# Designing a minibinder against an archaeal exosome protein

The target was an exosome protein from Archaea.

Target sequence: MERSFHHGRGMVFLMLALSACMPRFFHEIRMDAFVQATEDEEKVLRALVSLCGGIEAGGIERMETEGVHSNPIIILRVRVRKEREIRELLERWKGMKFWRESFNDVEDRLDGDLVFHVRVDKSSCLEGEPSLWKSGEAIDIRLKIAAYPASRDRARSTLMEHAAPDR

Starting binder: DKFELADEMGAVAMEFILKLFYLSDEELEKYEKYVLKFIKVKNKYDEDPEDVSEEEIEEVIKELEEGMELVAKQ

In silico complex, binder last:
């Protein structure tokens, strides 16, 4: 079979097309903060905003769910889905202790849906020094990893290569 | 789900585009529409996945696969 090497206009078009095929490494960072009936919602909101690096209030979803008949639960959620914003947020976290410590037990945090889970102590976010959750109330970080074919090994490799902490 | 479909779309597009490198400029012209549709949907997805439906992604995958079949017959 004879091969022809592509030149000229078609080559430029195809090279641009290959650039578009370059995979994004992550689809979404989702952060959930639960607001208990006894908590100051504004304070929880500030903790969430501090963790996200100042995402405007218009980008925060507020959901009210009902517990059994008498206990409403408020969830404040941020979903970072734009490729550039995900990259920028991860670059911020890569320099932080909580992010470094979360990579000590990646196997425990990476689930079968290729989501990397990190829980952060809610009050520590207000102090500007996020720390891994140990007990009490948390902000739940979920990083959805892109992988095709979907596999835990591919997701782990992507995570280690593109989200691992700075030294 | 949508994230898995987006990953599949990228992989299928890569396979298709690599096959096009062996075509002349004249042969390539009839396949450019498939590539352009992929690029449009991929750019929308990267800007905001909420702006792209699962059905849009599935349609792109189907069309890319049709394009690959046509190239194979050439």
């Amino acid at each position: 079979m004879e091969r022809s090497f592509h030149h000229g206009r078609g080559m430029v078009f195809l090279m641009l097309a290959l650039s578009a095929c370059m995979p994004r490494f992550f689809h979404e960072i989702r952060m959930d903060a639960f607001v208990q009936a006894t908590e100051d919602e504004e304070k929880v909101l500030r903790a969430l905003v501090s963790l996200c690096g100042g995402i405007e209030a218009g980008g925060i979803e507020r959901m009210e769910t009902e517990g059994v008949h008498s206990n409403p639960i408020i969830i404040l959620r941020v979903r970072v889905r734009k490729e550039r914003e995900i990259r920028e947020l991860l670059e911020r976290w890569k320099g932080m202790k909580f992010w470094r410590e979360s990579f000590n037990d990646v196997e425990d945090r990476l689930d079968g849906d290729l989501v990397f889970h990190v829980r952060v102590d809610k009050s520590s976010c207000l102090e500007g020094e996020p720390s891994l959750w140990k007990s009490g109330e948390a902000i739940d970080i979920r990083l959805k990893i892109a992988a095709y074919p979907a596999s835990r090994d591919r997701a782990r490799s992507t995570l280690m290569e593109h989200a691992a902490p700075d030294r | 789900d949508k994230f898995e479909l987006a990953d599949e779309m990228g992989a299928v597009a890569m396979e298709f585009i690599l096959k096009l490198f062996y075509l002349s400029d004249e042969e390539l012209e009839k396949y450019e529409k498939y590539v352009l549709k992929f690029i449009k949907v991929k750019n929308k997805y990267d800007e905001d996945p909420e702006d792209v439906s699962e059905e849009e992604i599935e349609e792109v995958i189907k069309e890319l696969e049709e394009g690959m079949e046509l190239v194979a017959k050439q």

Nothing was measured in a laboratory: every structure and outcome here is a computed prediction.

## Helix 1 and its neighbours

The first candidate, Y22F, was computed to be flat for binding against the starting design. Binder Tyr22, in helix 1, only grazed target Arg3, and phenylalanine only grazed target Phe5. The hydroxyl apparently mattered little at this edge, and the starting design remained the current lead.

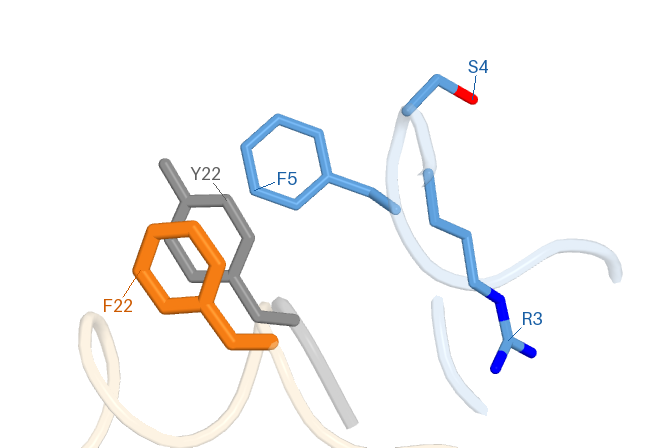
Y22F near target Arg3, Ser4 and Phe5, with the old side chain gray, the new one orange and target residues blue. Dashes in these pictures mark polar contacts in a single prediction; the text counts only contacts that most of the models share.

Were the binder to take on A11E, L18I and K42E, the model predicted, binding would be essentially unchanged. In helix 1, Glu11 lay against target Tyr148 as alanine had, and position 18 stayed marginal. In helix 2, position 42 exchanged a hydrogen bond to the backbone of target Ala20 for contact with target Pro23. The set was not kept.

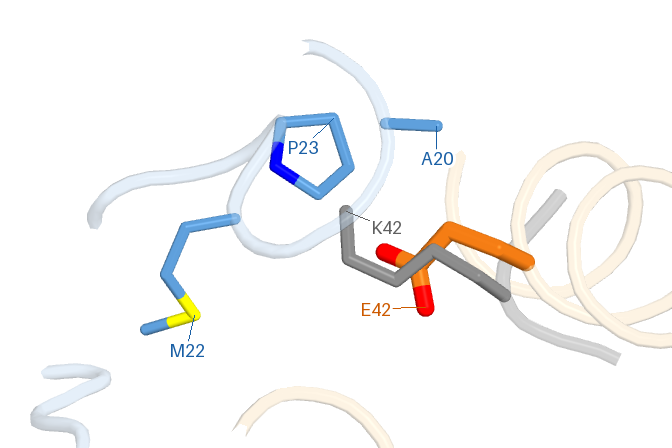
K42E beside target Ala20, Met22 and Pro23.

## The start of helix 1

With F3I, E8R and A13M, a candidate was predicted to bind less well than the current lead. Binder Phe3 had covered target His27, Glu28 and Lys144; the smaller isoleucine lost Glu28 and the backbone hydrogen bond to His27. Arg8 still met target Tyr148, and Met13 reached target Cys21. Losing the ring was a plausible cause, though it was not tested alone.

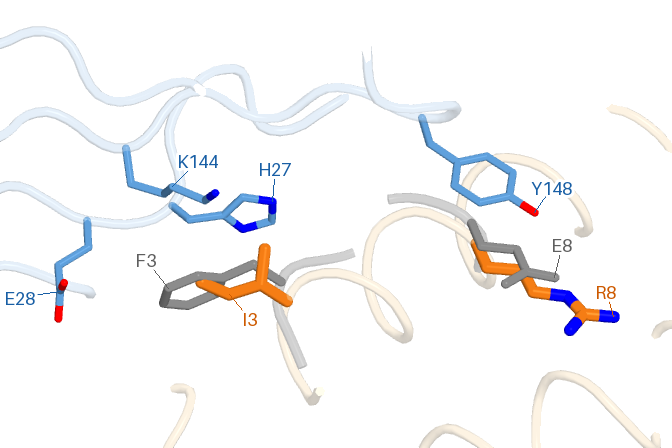
F3I and E8R with target His27, Glu28, Lys144 and Tyr148.

F3Y with E50D was computed to be positive for binding. Binder Tyr3 kept the contacts of phenylalanine and added a hydrogen bond to target Glu28, whose carboxylate suits a hydroxyl donor. In the loop after helix 2, the shorter Asp50 gave up packing against target Arg81 but preserved the salt bridge. Either mutation could have contributed, and both entered the current lead.

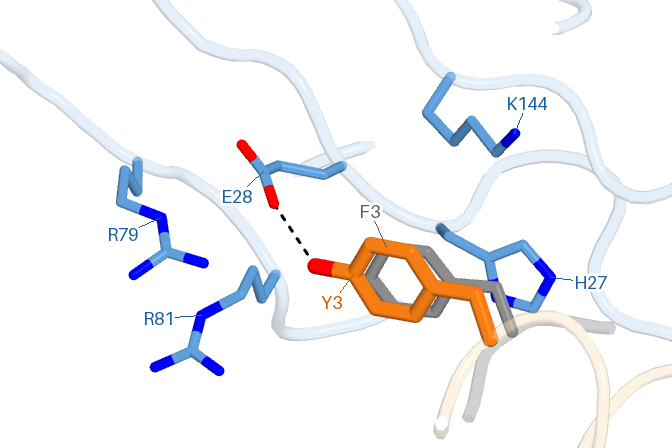
F3Y with target His27, Glu28, Arg79, Arg81 and Lys144.

Adding G10Y was expected to leave binding about the same. Binder Gly10, in helix 1, had no stable contact, whereas tyrosine rested against target Pro23 and Arg24. Extra contact alone evidently did not guarantee a gain, and glycine stayed.

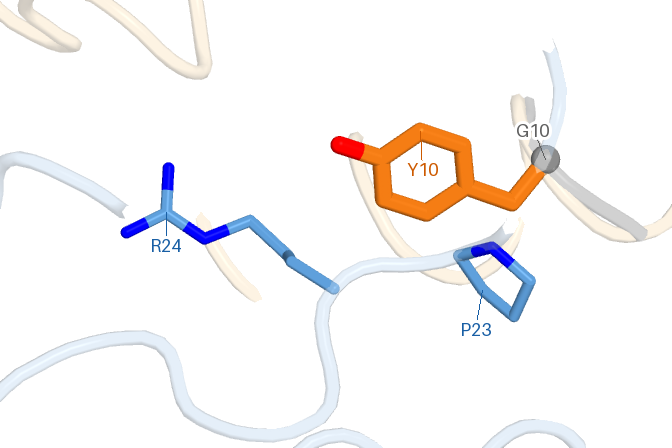
G10Y against target Pro23 and Arg24.

## The surface from target Cys21 to His27

A candidate carrying M14L, L36K and F38Y outperformed the current lead in predicted binding. In helix 1, Leu14 kept methionine's contact with target Cys21 but exchanged target Leu18 for Pro23. In helix 2, Lys36 lay against target Phe13 as leucine had, presumably through its aliphatic stem. Binder Tyr38 still touched target Cys21 and now hydrogen-bonded to its backbone, which the phenylalanine ring could not do. Their separate effects were unknown, and all three were carried forward.

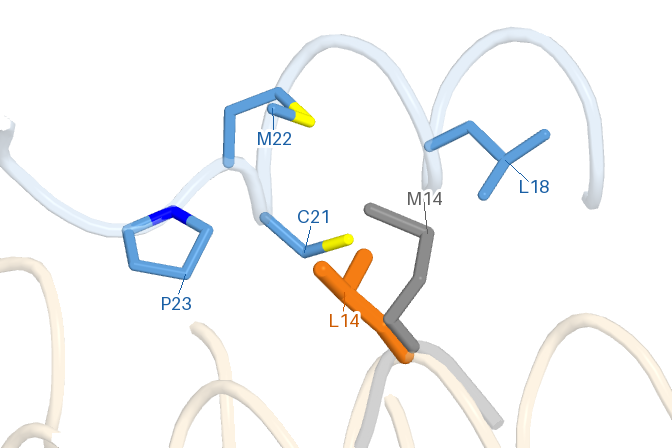
M14L among target Leu18, Cys21, Met22 and Pro23.

The combination of D7R, I17L and E47D was computed to be strongly negative for binding. Binder Asp7 had hydrogen-bonded to target His27 and the backbone of Ala147; arginine kept only contact with target Tyr148. Nearby, binder Tyr3 lost target Glu28 and Lys144. Leu17 shifted from target Cys21 toward Ala17, and Asp47 met target Lys82. Replacing a compact hydrogen-bond acceptor with a long cation seemed the likeliest cause, and the set was dropped.

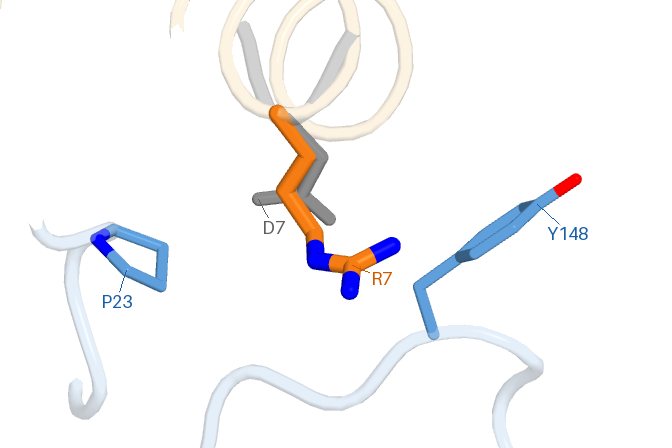
D7R near target Pro23 and Tyr148, with the old binder laid onto the new pose.

Were I39L and K42R introduced into helix 2, the predicted result would be a loss of binding. Leu39 kept target Ala17 but lost Ala20. Arg42 retained lysine's hydrogen bond to the backbone of target Met22, but not its packing against Cys21 and Met22. Binder Tyr38 also lost its hydrogen bond. This patch seemed sensitive to side-chain shape, and neither mutation was kept.

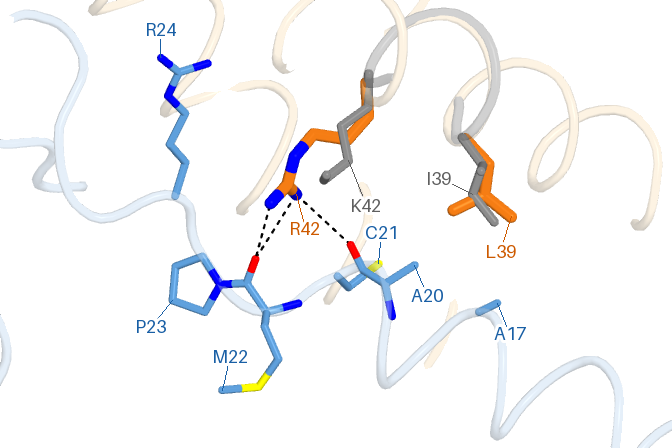
K42R and I39L along target Ala17 and Ala20 through Arg24.

With L18E alone, the candidate was predicted to outdo the current lead, and it took over. Binder Leu18, in helix 1, had only brushed target Leu18, and glutamate made no lasting contact. Elsewhere, binder Tyr45 gained a backbone hydrogen bond to target Arg24, while binder Phe21 lost target Met15. These contacts did not clearly explain the gain; a polar residue may simply have suited this peripheral position.

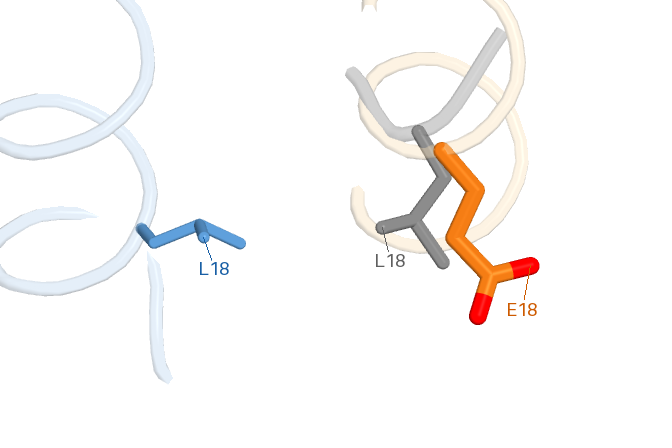
Binder L18E near target Leu18.

## The end of helix 2 and its loop

P49D with E69K was computed to be negative for binding. In the loop, Asp49 kept proline's contact with target Arg81 and added a salt bridge, while position 69, in helix 3, stayed off the interface. Binder Tyr3 lost target Glu28, and binder Tyr45 lost its backbone bond to target Arg24. Proline's rigidity may have been worth more than the ion pair, though E69K could not be excluded. Both were discarded.

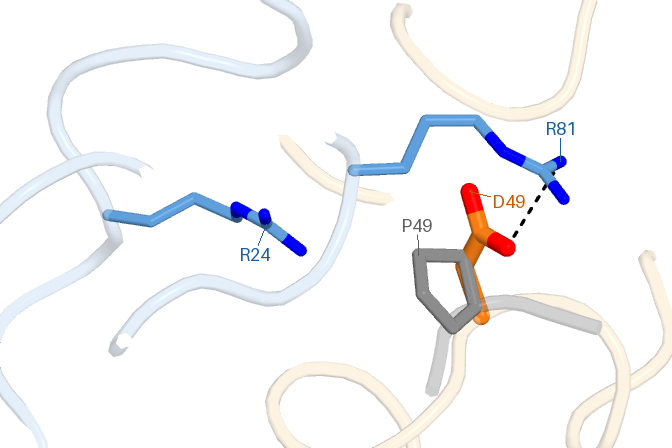
P49D with target Arg24 and Arg81.

Were the binder to take on D46Y, the model indicated, binding would weaken. Binder Asp46, late in helix 2, had formed a salt bridge with target Arg24 and a backbone-to-backbone hydrogen bond with target Glu83. Tyrosine touched both residues but made neither bond. A small acidic side chain appeared to suit the site better, and aspartate stayed.

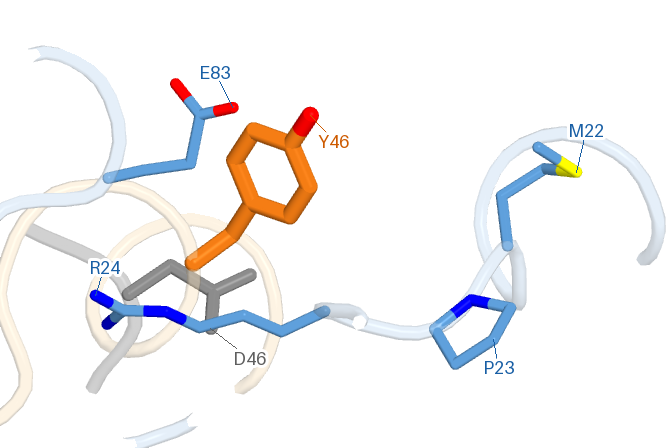
D46Y with target Met22, Pro23, Arg24 and Glu83.

## The target's N-terminal helix and following loop

A candidate with G10Y, Y31F and I39L fell behind the current lead in predicted binding. Binder Tyr10 again met target Pro23 and Arg24, while binder Leu14 lost Pro23. Position 31, in helix 2, had no stable contact either way. Leu39 lost target Ala17 and gained Cys21. Both candidates with leucine here had lost one of the two target alanines, hinting that isoleucine fitted better, although neither isolated it. The set was dropped.

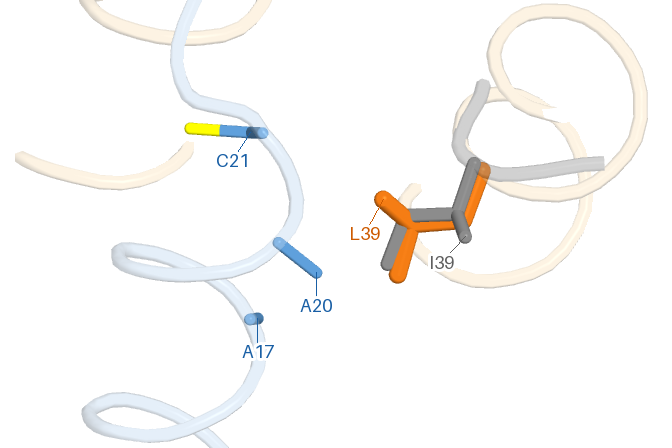
I39L facing target Ala17, Ala20 and Cys21.

D25E was computed to be neutral for binding and was not kept. Early in helix 2, binder Asp25 only skimmed target His6 through Met11, and glutamate skimmed Gly8 through Gly10. Lengthening an acid at so loose a contact apparently changed little.

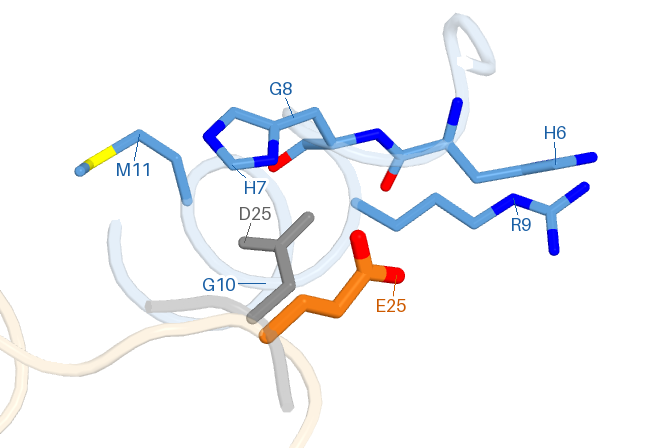
D25E beside target His6 through Met11.

Were G10Y and K42R combined, the prediction was a large loss of binding, so neither was adopted. Binder Tyr10 lay on target Pro23 and Arg24, and binder Leu14 again lost Pro23. Arg42 hydrogen-bonded to the backbones of target Ala20 and Met22 but gave up lysine's packing against Cys21 and Met22, and binder Tyr38 lost its hydrogen bond. G10Y alone had been neutral in an earlier lead, so suspicion fell on arginine, or on two bulky residues crowding the same target loop.

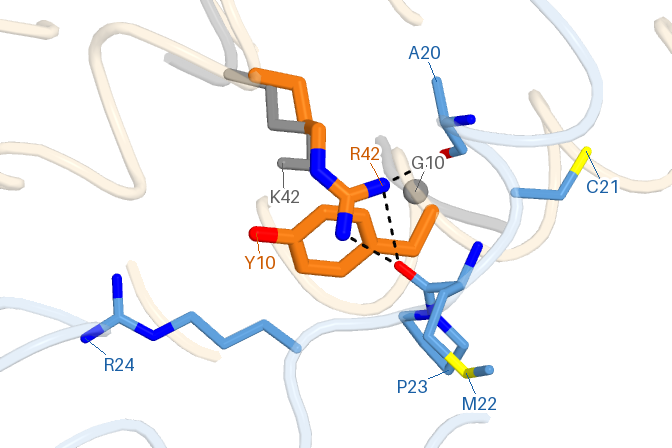
K42R and G10Y around target Ala20 through Arg24.

With G10Y, K42R and P49D, the current lead remained by far the better predicted binder. Binder Asp49 again formed a salt bridge with target Arg81, and Arg42 repeated its backbone bonds. Binder Tyr10 touched only target Arg24, while binder Tyr38 lost target Cys21 entirely. The added ion pair did not rescue the other two mutations.

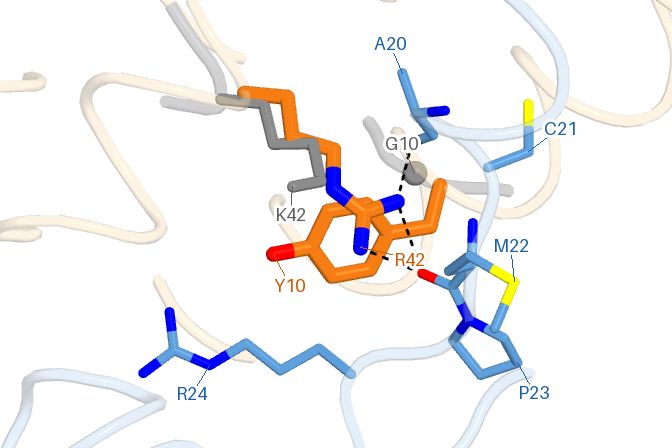
K42R and G10Y, from the candidate also carrying P49D, with target Ala20 through Arg24.

## The whole interface

The best design carried F3Y, M14L, L18E, L36K, F38Y and E50D. It had a confidently modelled interface and was predicted to bind far better than the starting design.

Final binder: DKYELADEMGAVALEFIEKLFYLSDEELEKYEKYVKKYIKVKNKYDEDPDDVSEEEIEEVIKELEEGMELVAKQ

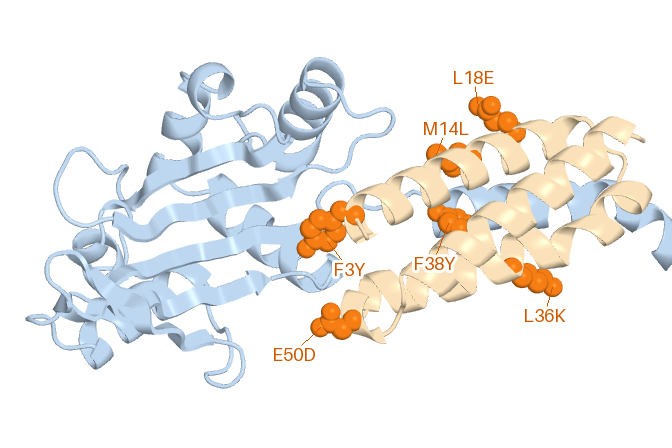
The final complex, with the target pale blue, the binder pale orange and side chains that differ from the start as orange spheres.

In helix 1, the predictions favored tyrosine at binder position 3, reaching target Glu28, and aspartate at 7, bonding to target His27 and Ala147. Binder Leu14, Ile17, Leu20 and Phe21 supplied nonpolar cover for target Leu14, Leu18, Cys21 and Pro23, while peripheral binder position 18 did better as glutamate than leucine.

In helix 2, the favored design placed Tyr38, Ile39 and Lys42 against target Ala17 through Met22, combining close packing with hydrogen bonds to the backbone. Binder Val35 and Lys36 covered target Phe13. Acidic residues met the target's arginines: binder Glu29 and Glu32 paired with Arg9, Asp46 with Arg24, and Asp50 with Arg81, beside binder Pro49.

The predictions argued against replacing binder Asp46 with tyrosine. Less directly, because the mutations came in groups, they disfavored isoleucine at binder position 3, arginine at 7 or 42, leucine at 39 and aspartate at 49. Overall, they favored preserving the existing bonds and close fit over adding bulk or another ion pair.